Substitutions in a minibinder against an actinomycete NTP pyrophosphohydrolase

The target is an NTP pyrophosphohydrolase from an unclassified actinomycete, and the sequence here may be one domain of the protein. The site is a stretch of strands and adjoining loops, rich in aromatic and other hydrophobic side chains, with several acidic residues among them.

Target sequence: MLLESPLGVPSALVDARPAAVLVALFPEEGETHLVLMKRPDSAPSHKGEISFPGGNRSSNDSNLRETALREAHEEVGISPEAVEVLAELPTIGTVKGAFAITPFVGFISERPALVADPREVDEVFTVALSELLHPETWHSERWDLWGEEFDMSFYLLENETVWGATARILTGLLVALTEF

Starting binder, 73 residues: SREERAKDFTSAMVFKIFAPLAETEEDFEILYRAFKGNIRTKEEIIDVFERYADEALTEEQKEVLERFIARVR

Here is the predicted structure of the unmutated complex.
Amino acid sequence: MLLESPLGVPSALVDARPAAVLVALFPEEGETHLVLMKRPDSAPSHKGEISFPGGNRSSNDSNLRETALREAHEEVGISPEAVEVLAELPTIGTVKGAFAITPFVGFISERPALVADPREVDEVFTVALSELLHPETWHSERWDLWGEEFDMSFYLLENETVWGATARILTGLLVALTEF
Amino acid sequence: SREERAKDFTSAMVFKIFAPLAETEEDFEILYRAFKGNIRTKEEIIDVFERYADEALTEEQKEVLERFIARVR
Repeated sequence: MLLESPLGVPSALVDARPAAVLVALFPEEGETHLVLMKRPDSAPSHKGEISFPGGNRSSNDSNLRETALREAHEEVGISPEAVEVLAELPTIGTVKGAFAITPFVGFISERPALVADPREVDEVFTVALSELLHPETWHSERWDLWGEEFDMSFYLLENETVWGATARILTGLLVALTEF
Repeated sequence: SREERAKDFTSAMVFKIFAPLAETEEDFEILYRAFKGNIRTKEEIIDVFERYADEALTEEQKEVLERFIARVR
């Protein structure tokens, strides 16, 4: 009898749904900024979380790059024509395993006009890379529960905390940008 | 301070993620020991458990937690 721990954490995963996000980078005041948004508290999932613009692949999307651009336009008003997609970052799974998220790094030559769609977005804001790289912003704490080790890593911004999949994407981006 | 914010955030998140899986006093003891292992005092751990119980736990789980806390305190 292979019984779970007394806490009974099921390990079954359904096929992850493909999703894409846009890591929209733009120059302002002599440094690079990126676009983030806050999901409304009324959202059915990920409520109140900070994320990049993005969402699930639609049947009308030819690929995940189009998903990222379409969702960014719908959610925060970024014109697809303004975005030069520079890179695709490794796909990551969410903690619950429901989504496989592929991030696309896009460059915009100037600060985009950002208009939150209130049905999907509570707030859109931008963050300078210098703030994300500040030693007091990033935190990580290692935990051991039920024989599993994991890191709780997150970014403490002035008014928001970035955690989960978004924090993992940010860390991967920052490592890539600071290599060489 | 930033260190206090980080510690508070982590404590809340770990409790909210894992406490819903607890069914017995022994389950809460395992969770408690994990918090102790991450440099939290008994007072800090009890505060977290009590503060987030309503959000994270069913009424049955809260009764179990109350018995655990009474024993530890």

All structures and binding outcomes here are computed, not measured.

The starting binder meets the target mainly through helix 1. Its R2 and R5 hydrogen-bond to the target's backbone, while A6, F9, T10, M13, V14, F18 and L21 cover a surface that includes target W143, L145, W146, M152, F154 and W163. Helix 2 sets L31, A34, F35 and N38 against the patch formed by target W143 and L145, and the binder's loop residue R40 forms a salt bridge with target E141. Every substitution is in the binder, and each variant is compared with its parent, the best design so far.

1. Predicted binding to the target after I17E is greatly reduced. In the parent, I17 sits in helix 1 without a lasting target contact, and the variant has no reliable bound position. The substitution trades a hydrophobic side chain for a charged one, but the contacts do not explain the loss. The starting design remains the parent.

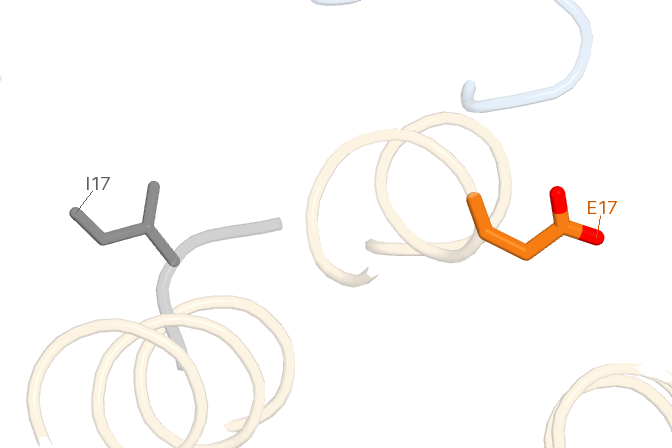
I17E overlaid on the parent's pose, with the old side chain in gray and the new in orange; target residues, blue in close-ups, are too distant to appear here. Only one of the repeated predictions is pictured each time, with dashes for its possible hydrogen bonds; the description keeps to bonds found in a majority of the models.

2. The modelled interaction between the target and the L21I+D27S+R40I variant suffers badly. In the parent, L21 of helix 1 rests on target W146, R40 pairs with target E141, and D27 of helix 2 has no regular partner. The variant cannot be placed with confidence. Isoleucine cannot keep the salt bridge, a plausible cost, though the other substitutions may contribute. None is kept.

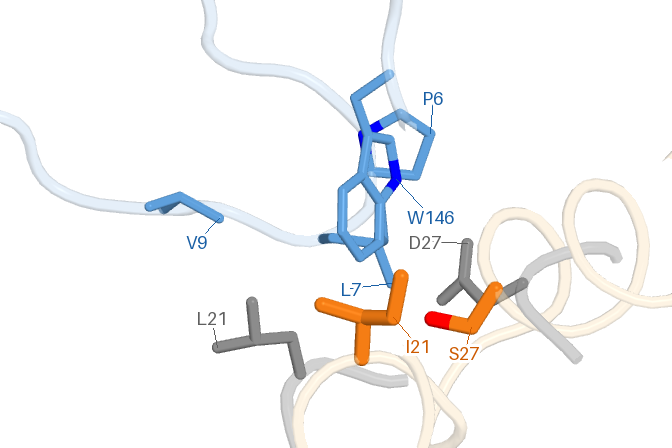
L21I and D27S overlaid on the parent's pose, with target P6, L7, V9 and W146.

3. E23V is predicted to leave the design about as good a binder as before. Position 23 lies in a binder loop, and neither glutamate nor valine holds a contact with the target, which suggests that the charge here matters little. The parent is retained.

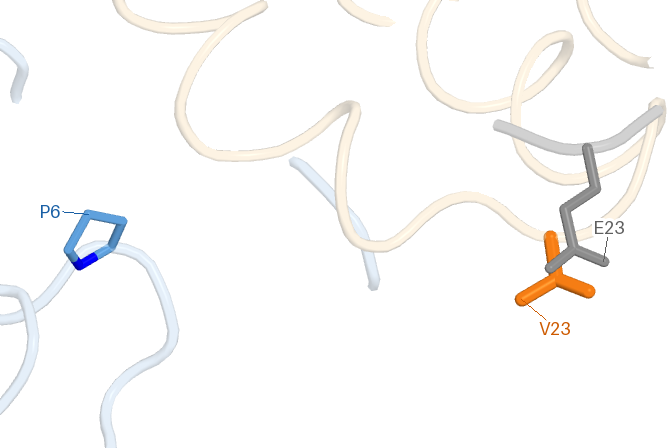
E23V, shown with target P6.

4. With E23M, the binder is expected to bind the target about as strongly. Methionine is long, flexible and nonpolar, yet like the loop glutamate it replaces, it finds no lasting partner on the target. Added hydrophobicity apparently gains nothing here, and E23 stays.

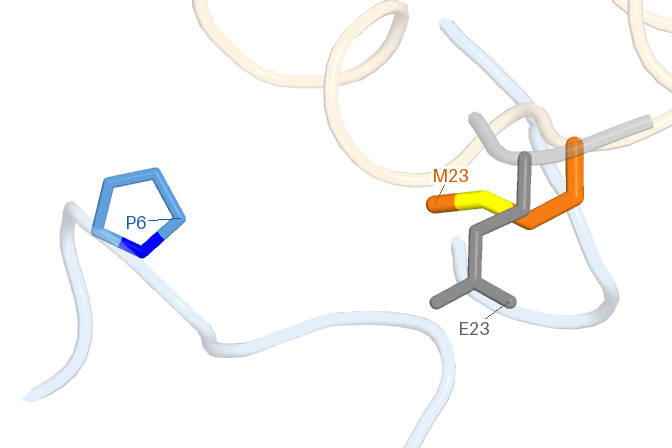
E23M, shown with target P6.

5. Predicted affinity for the A6H+F18Y+A34Y variant goes down sharply. In the parent, A6 lies against target H139 and F154, F18 against target L145, W146 and F150, and A34 against target W143 and L145. No dependable complex emerges for the variant. Two new rings and an added hydroxyl may crowd the interface, but their effects cannot be separated. The set is dropped.

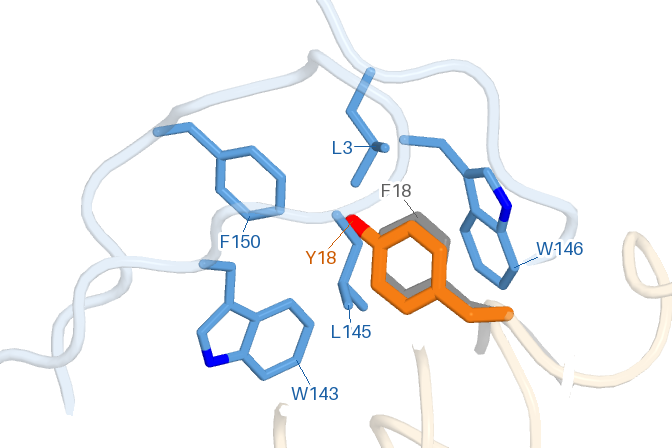
F18Y among target L3, W143, L145, W146 and F150.

6. The computed binding outlook for V14Y is strongly negative. V14 projects from helix 1 onto target W143 and M152, and with tyrosine there the binder has no well-defined position. The likely reading is that a space suited to a compact aliphatic side chain cannot take a large ring with a polar tip. V14 stays.

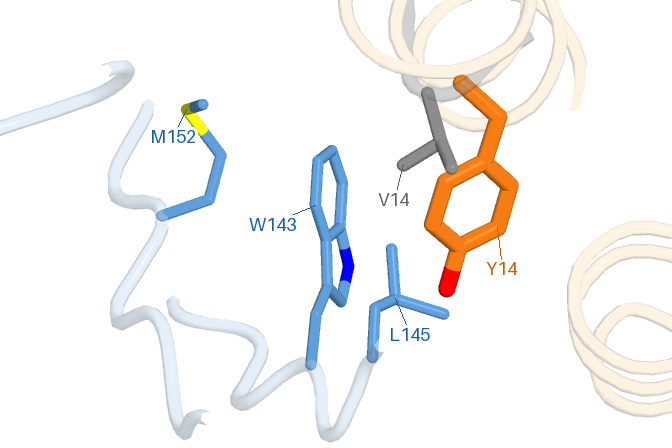
V14Y with target W143, L145 and M152.

7. Predicted binding after A6Q is reduced. The methyl group of A6, early in helix 1, fits against target H139 and F154, whereas the glutamine variant gives no trustworthy bound structure. A longer, polar side chain is probably hard to accommodate where the helix runs so close to these rings. The parent is unchanged.

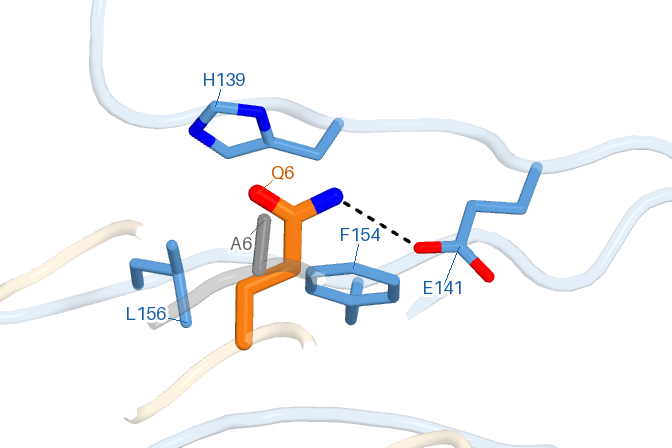
A6Q with target H139, E141, F154 and L156.

8. The computed interaction between the target and the R5P+A22I+F35L variant suffers heavily. The parent's R5 lies along target L156 and hydrogen-bonds to the backbone of target L157, its F35 meets target W143, and its loop residue A22 makes no consistent contact. The variant's placement is uncertain. Proline removes the arginine side chain and may distort helix 1, while leucine removes an aromatic ring, so either could contribute. All three are discarded.

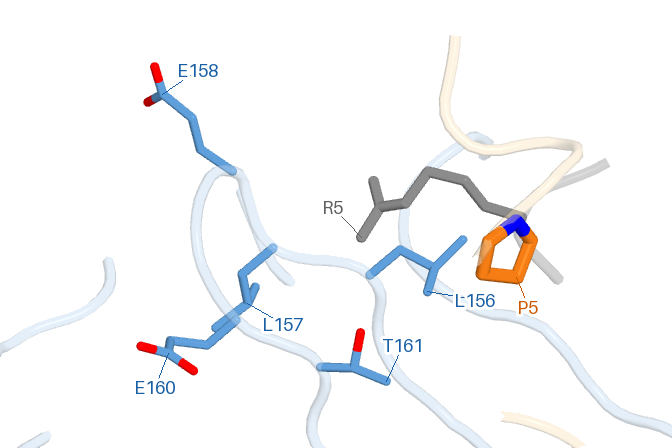
R5P with target L156, L157, E158, E160 and T161.

9. A6L+E23K+F35L is predicted to leave the design a much weaker binder. The parent's A6 touches target H139 and F154 and its F35 touches target W143, while E23 has no stable partner. The variant yields no convincing complex. Crowding at position 6 would agree with A6Q, although F35L and the charge reversal at 23 may share the blame. The parent stands.

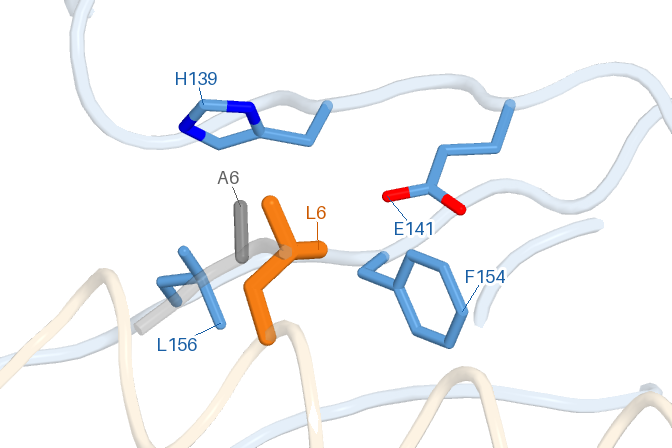
A6L with target H139, E141, F154 and L156.

10. With F9Y+M13K+E23Q, the binder is expected to bind less strongly. In helix 1, F9 contacts target F154, T161 and W163, but Y9 keeps only T161. M13 contacts target M152 and W163, but K13 keeps only W163. Position 23 stays unengaged, and binder T10 gains a contact with target F154. The more polar side chains seem to cover this hydrophobic patch less well, though neither is tested alone. The variant is not kept.

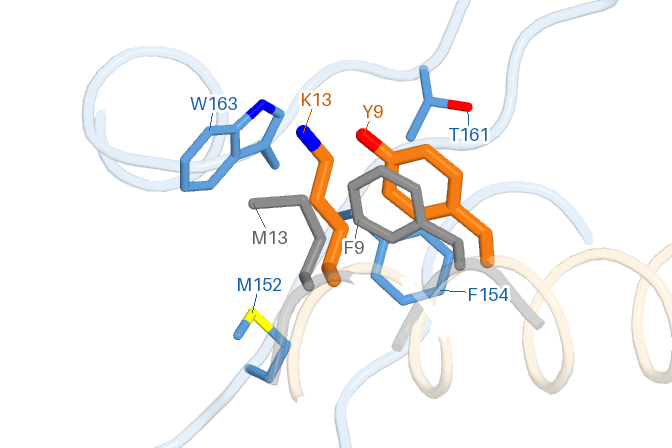
F9Y and M13K with target M152, F154, T161 and W163.

11. Predicted affinity for the I17E+L21K+I30K variant goes up. E17 now lies against target L7, K21 gives up the leucine's contact with target W146, and K30 in helix 2 only grazes W146, much as I30 did. Binder R2 gains a hydrogen bond to the backbone of target L156. Binder T10 gains one to target E141 and reaches target F154, while T10 and A34 ease off target W143. Since I17E alone is strongly unfavorable, its effect appears to depend on its companions, perhaps because K21, a helical turn away, offsets its charge. This variant becomes the parent.

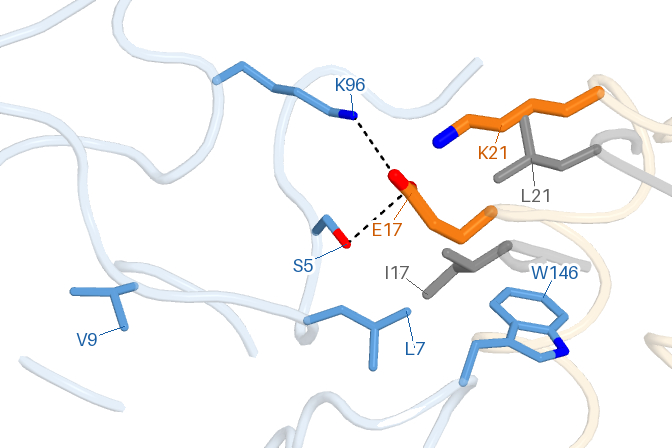
L21K and I17E with target S5, L7, V9, K96 and W146.

12. The modelled binding outlook for A6E+L31K+F35V is strongly negative. In the new parent, A6 still faces target H139 and F154, L31 rests on target W146, and F35 on target W143. The variant cannot be positioned reliably. Two charges at nonpolar contacts and a smaller side chain at 35 plausibly spoil the fit against these rings. None is carried forward.

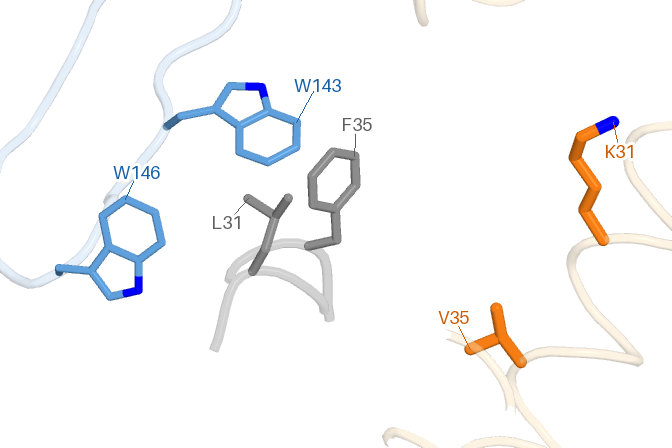
L31K and F35V overlaid on the parent's pose, with target W143 and W146.

13. Predicted binding after F9Y+V14S+A34P is greatly reduced. The parent's F9 sits on target F154, T161 and W163, its V14 on target W143, L145 and M152, and its A34 just brushes W143 and L145. No clear binding mode is found for the variant. Tyrosine and serine bring hydroxyls to largely hydrophobic contacts, and proline may disrupt helix 2, so there are several possible causes. The parent is retained.

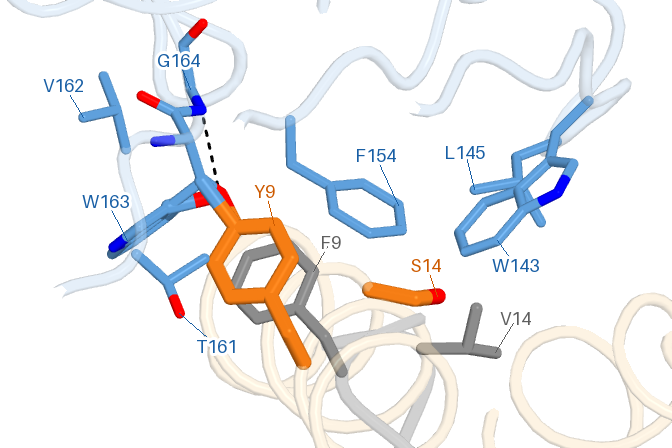
F9Y and V14S with target residues including W143, L145, F154, T161 and W163.

14. The modelled interaction between the target and the A34W+N38H+R40N variant suffers. W34 settles against target W143, which alanine only brushed. However, H38 and N40 both lose hold of W143, and the hydrogen bond from N38 to the backbone of target D144 and the salt bridge from R40 to target E141 disappear. Helix 1 contacts also rearrange: F9 reaches target M152, T10 and M13 reach target W143, and T10 loses target M152, F154 and its hydrogen bond to E141. The new packing apparently does not repay these losses, and the variant is dropped.

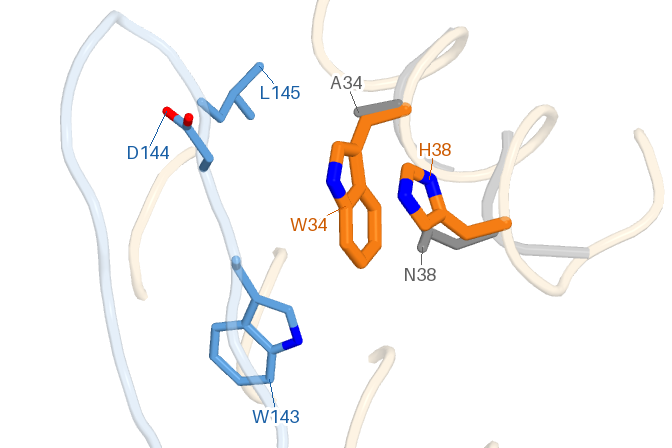
A34W and N38H with target W143, D144 and L145, the parent overlaid on the variant's pose.

15. L31D+F35Y+N38L is predicted to leave the design a far weaker binder. In the parent's helix 2, L31 covers target W146, F35 and N38 touch target W143, and N38 also bonds to the backbone of target D144. The variant's bound arrangement is unresolved. Aspartate is a poor partner for a tryptophan face, tyrosine adds a hydroxyl, and leucine's side chain cannot hydrogen-bond, any of which may matter. The parent stays.

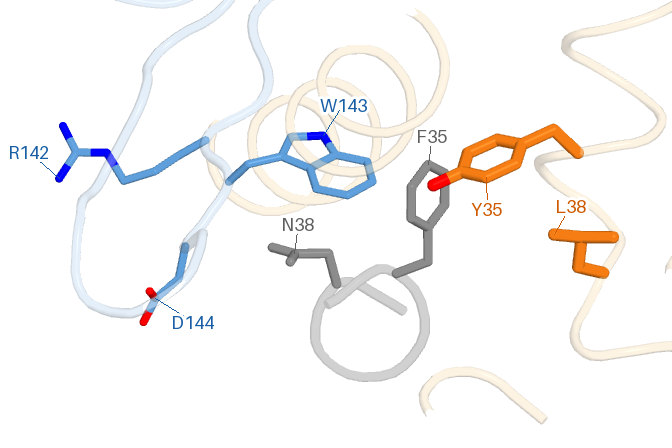
N38L and F35Y overlaid on the parent's pose, with target R142, W143 and D144.

16. With S11K+K30Q+F35L, the binder is expected to bind much less strongly. K11 in helix 1 loses the serine's faint contact with target W143, Q30 hydrogen-bonds to target W146 where lysine grazed it, and L35 still touches W143. The binder shifts, bringing T10 and F18 onto target W143 and E17 onto target F150. Meanwhile R2 loses its bond to the backbone of target E136, T10 leaves target F154, and N38 leaves W143. The shift may cost more than the new contacts return, but it cannot be traced to one substitution. The set is discarded.

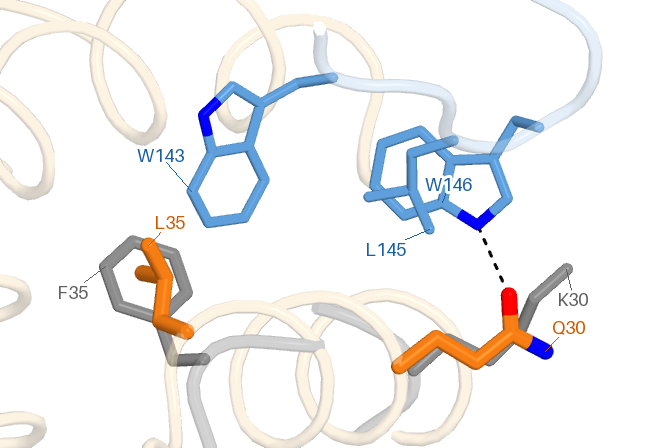
K30Q and F35L with target W143, L145 and W146, the parent overlaid on the variant's pose.

17. Predicted affinity for the A22M variant goes up. A22, in a binder loop, has no regular target contact, and M22 only skims target W146, which hardly explains the gain. In this model binder K30 and A34 also lie against W146, and E17 forms a salt bridge with target K96, so methionine may help indirectly by settling the surrounding interface. A22M is kept.

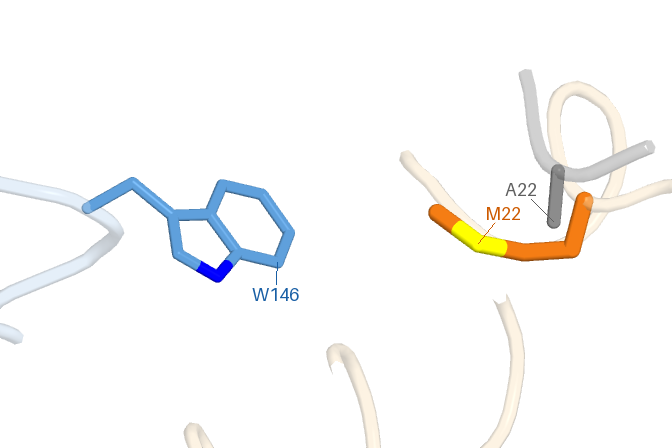
A22M, shown with target W146.

The best design overall is variant 17, which carries I17E+L21K+A22M+I30K. It is predicted to bind far better than the starting design, and its interface is modelled with confidence.

Final binder: SREERAKDFTSAMVFKEFAPKMETEEDFEKLYRAFKGNIRTKEEIIDVFERYADEALTEEQKEVLERFIARVR

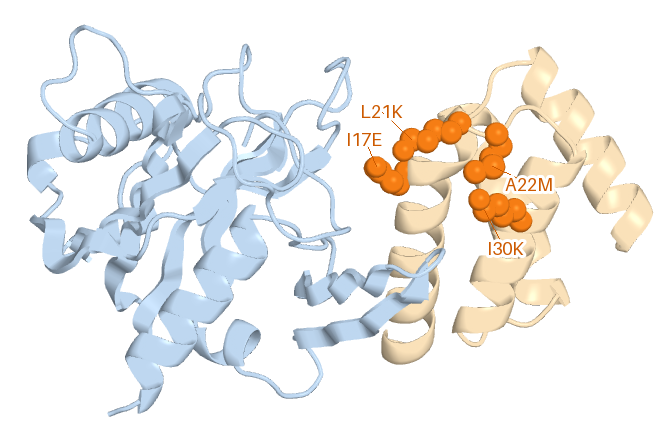
The final complex, with the target in pale blue, the binder in pale orange and the side chains that differ from the start as orange spheres.

Against this target, the predictions favor a closely fitting, mostly hydrophobic face on helix 1. That means a small A6 against target H139 and F154, a compact V14 against target W143, L145 and M152, nonpolar F9 and M13 against target W163, and an aromatic F18 against target L7, L145 and W146. On helix 2 they favor keeping aliphatic L31 on target W146 and aromatic F35 on target W143. Of these positions, only 6 and 14 are tested singly.

Around that core, the favored design keeps polar anchors: R2, R5 and N38 bond to the target's backbone, and T10 and R40 engage target E141. The predicted gains come at the margins, from methionine at 22 and from E17 together with K21 and K30. Position 23 accepts valine or methionine without benefit. The predictions argue against I17E alone and against larger side chains at 6 or 14. With less certainty, because the substitutions come in groups, they also disfavor new charges or hydroxyls on the hydrophobic face, proline in the contact helices, and replacement of F35, N38 or R40.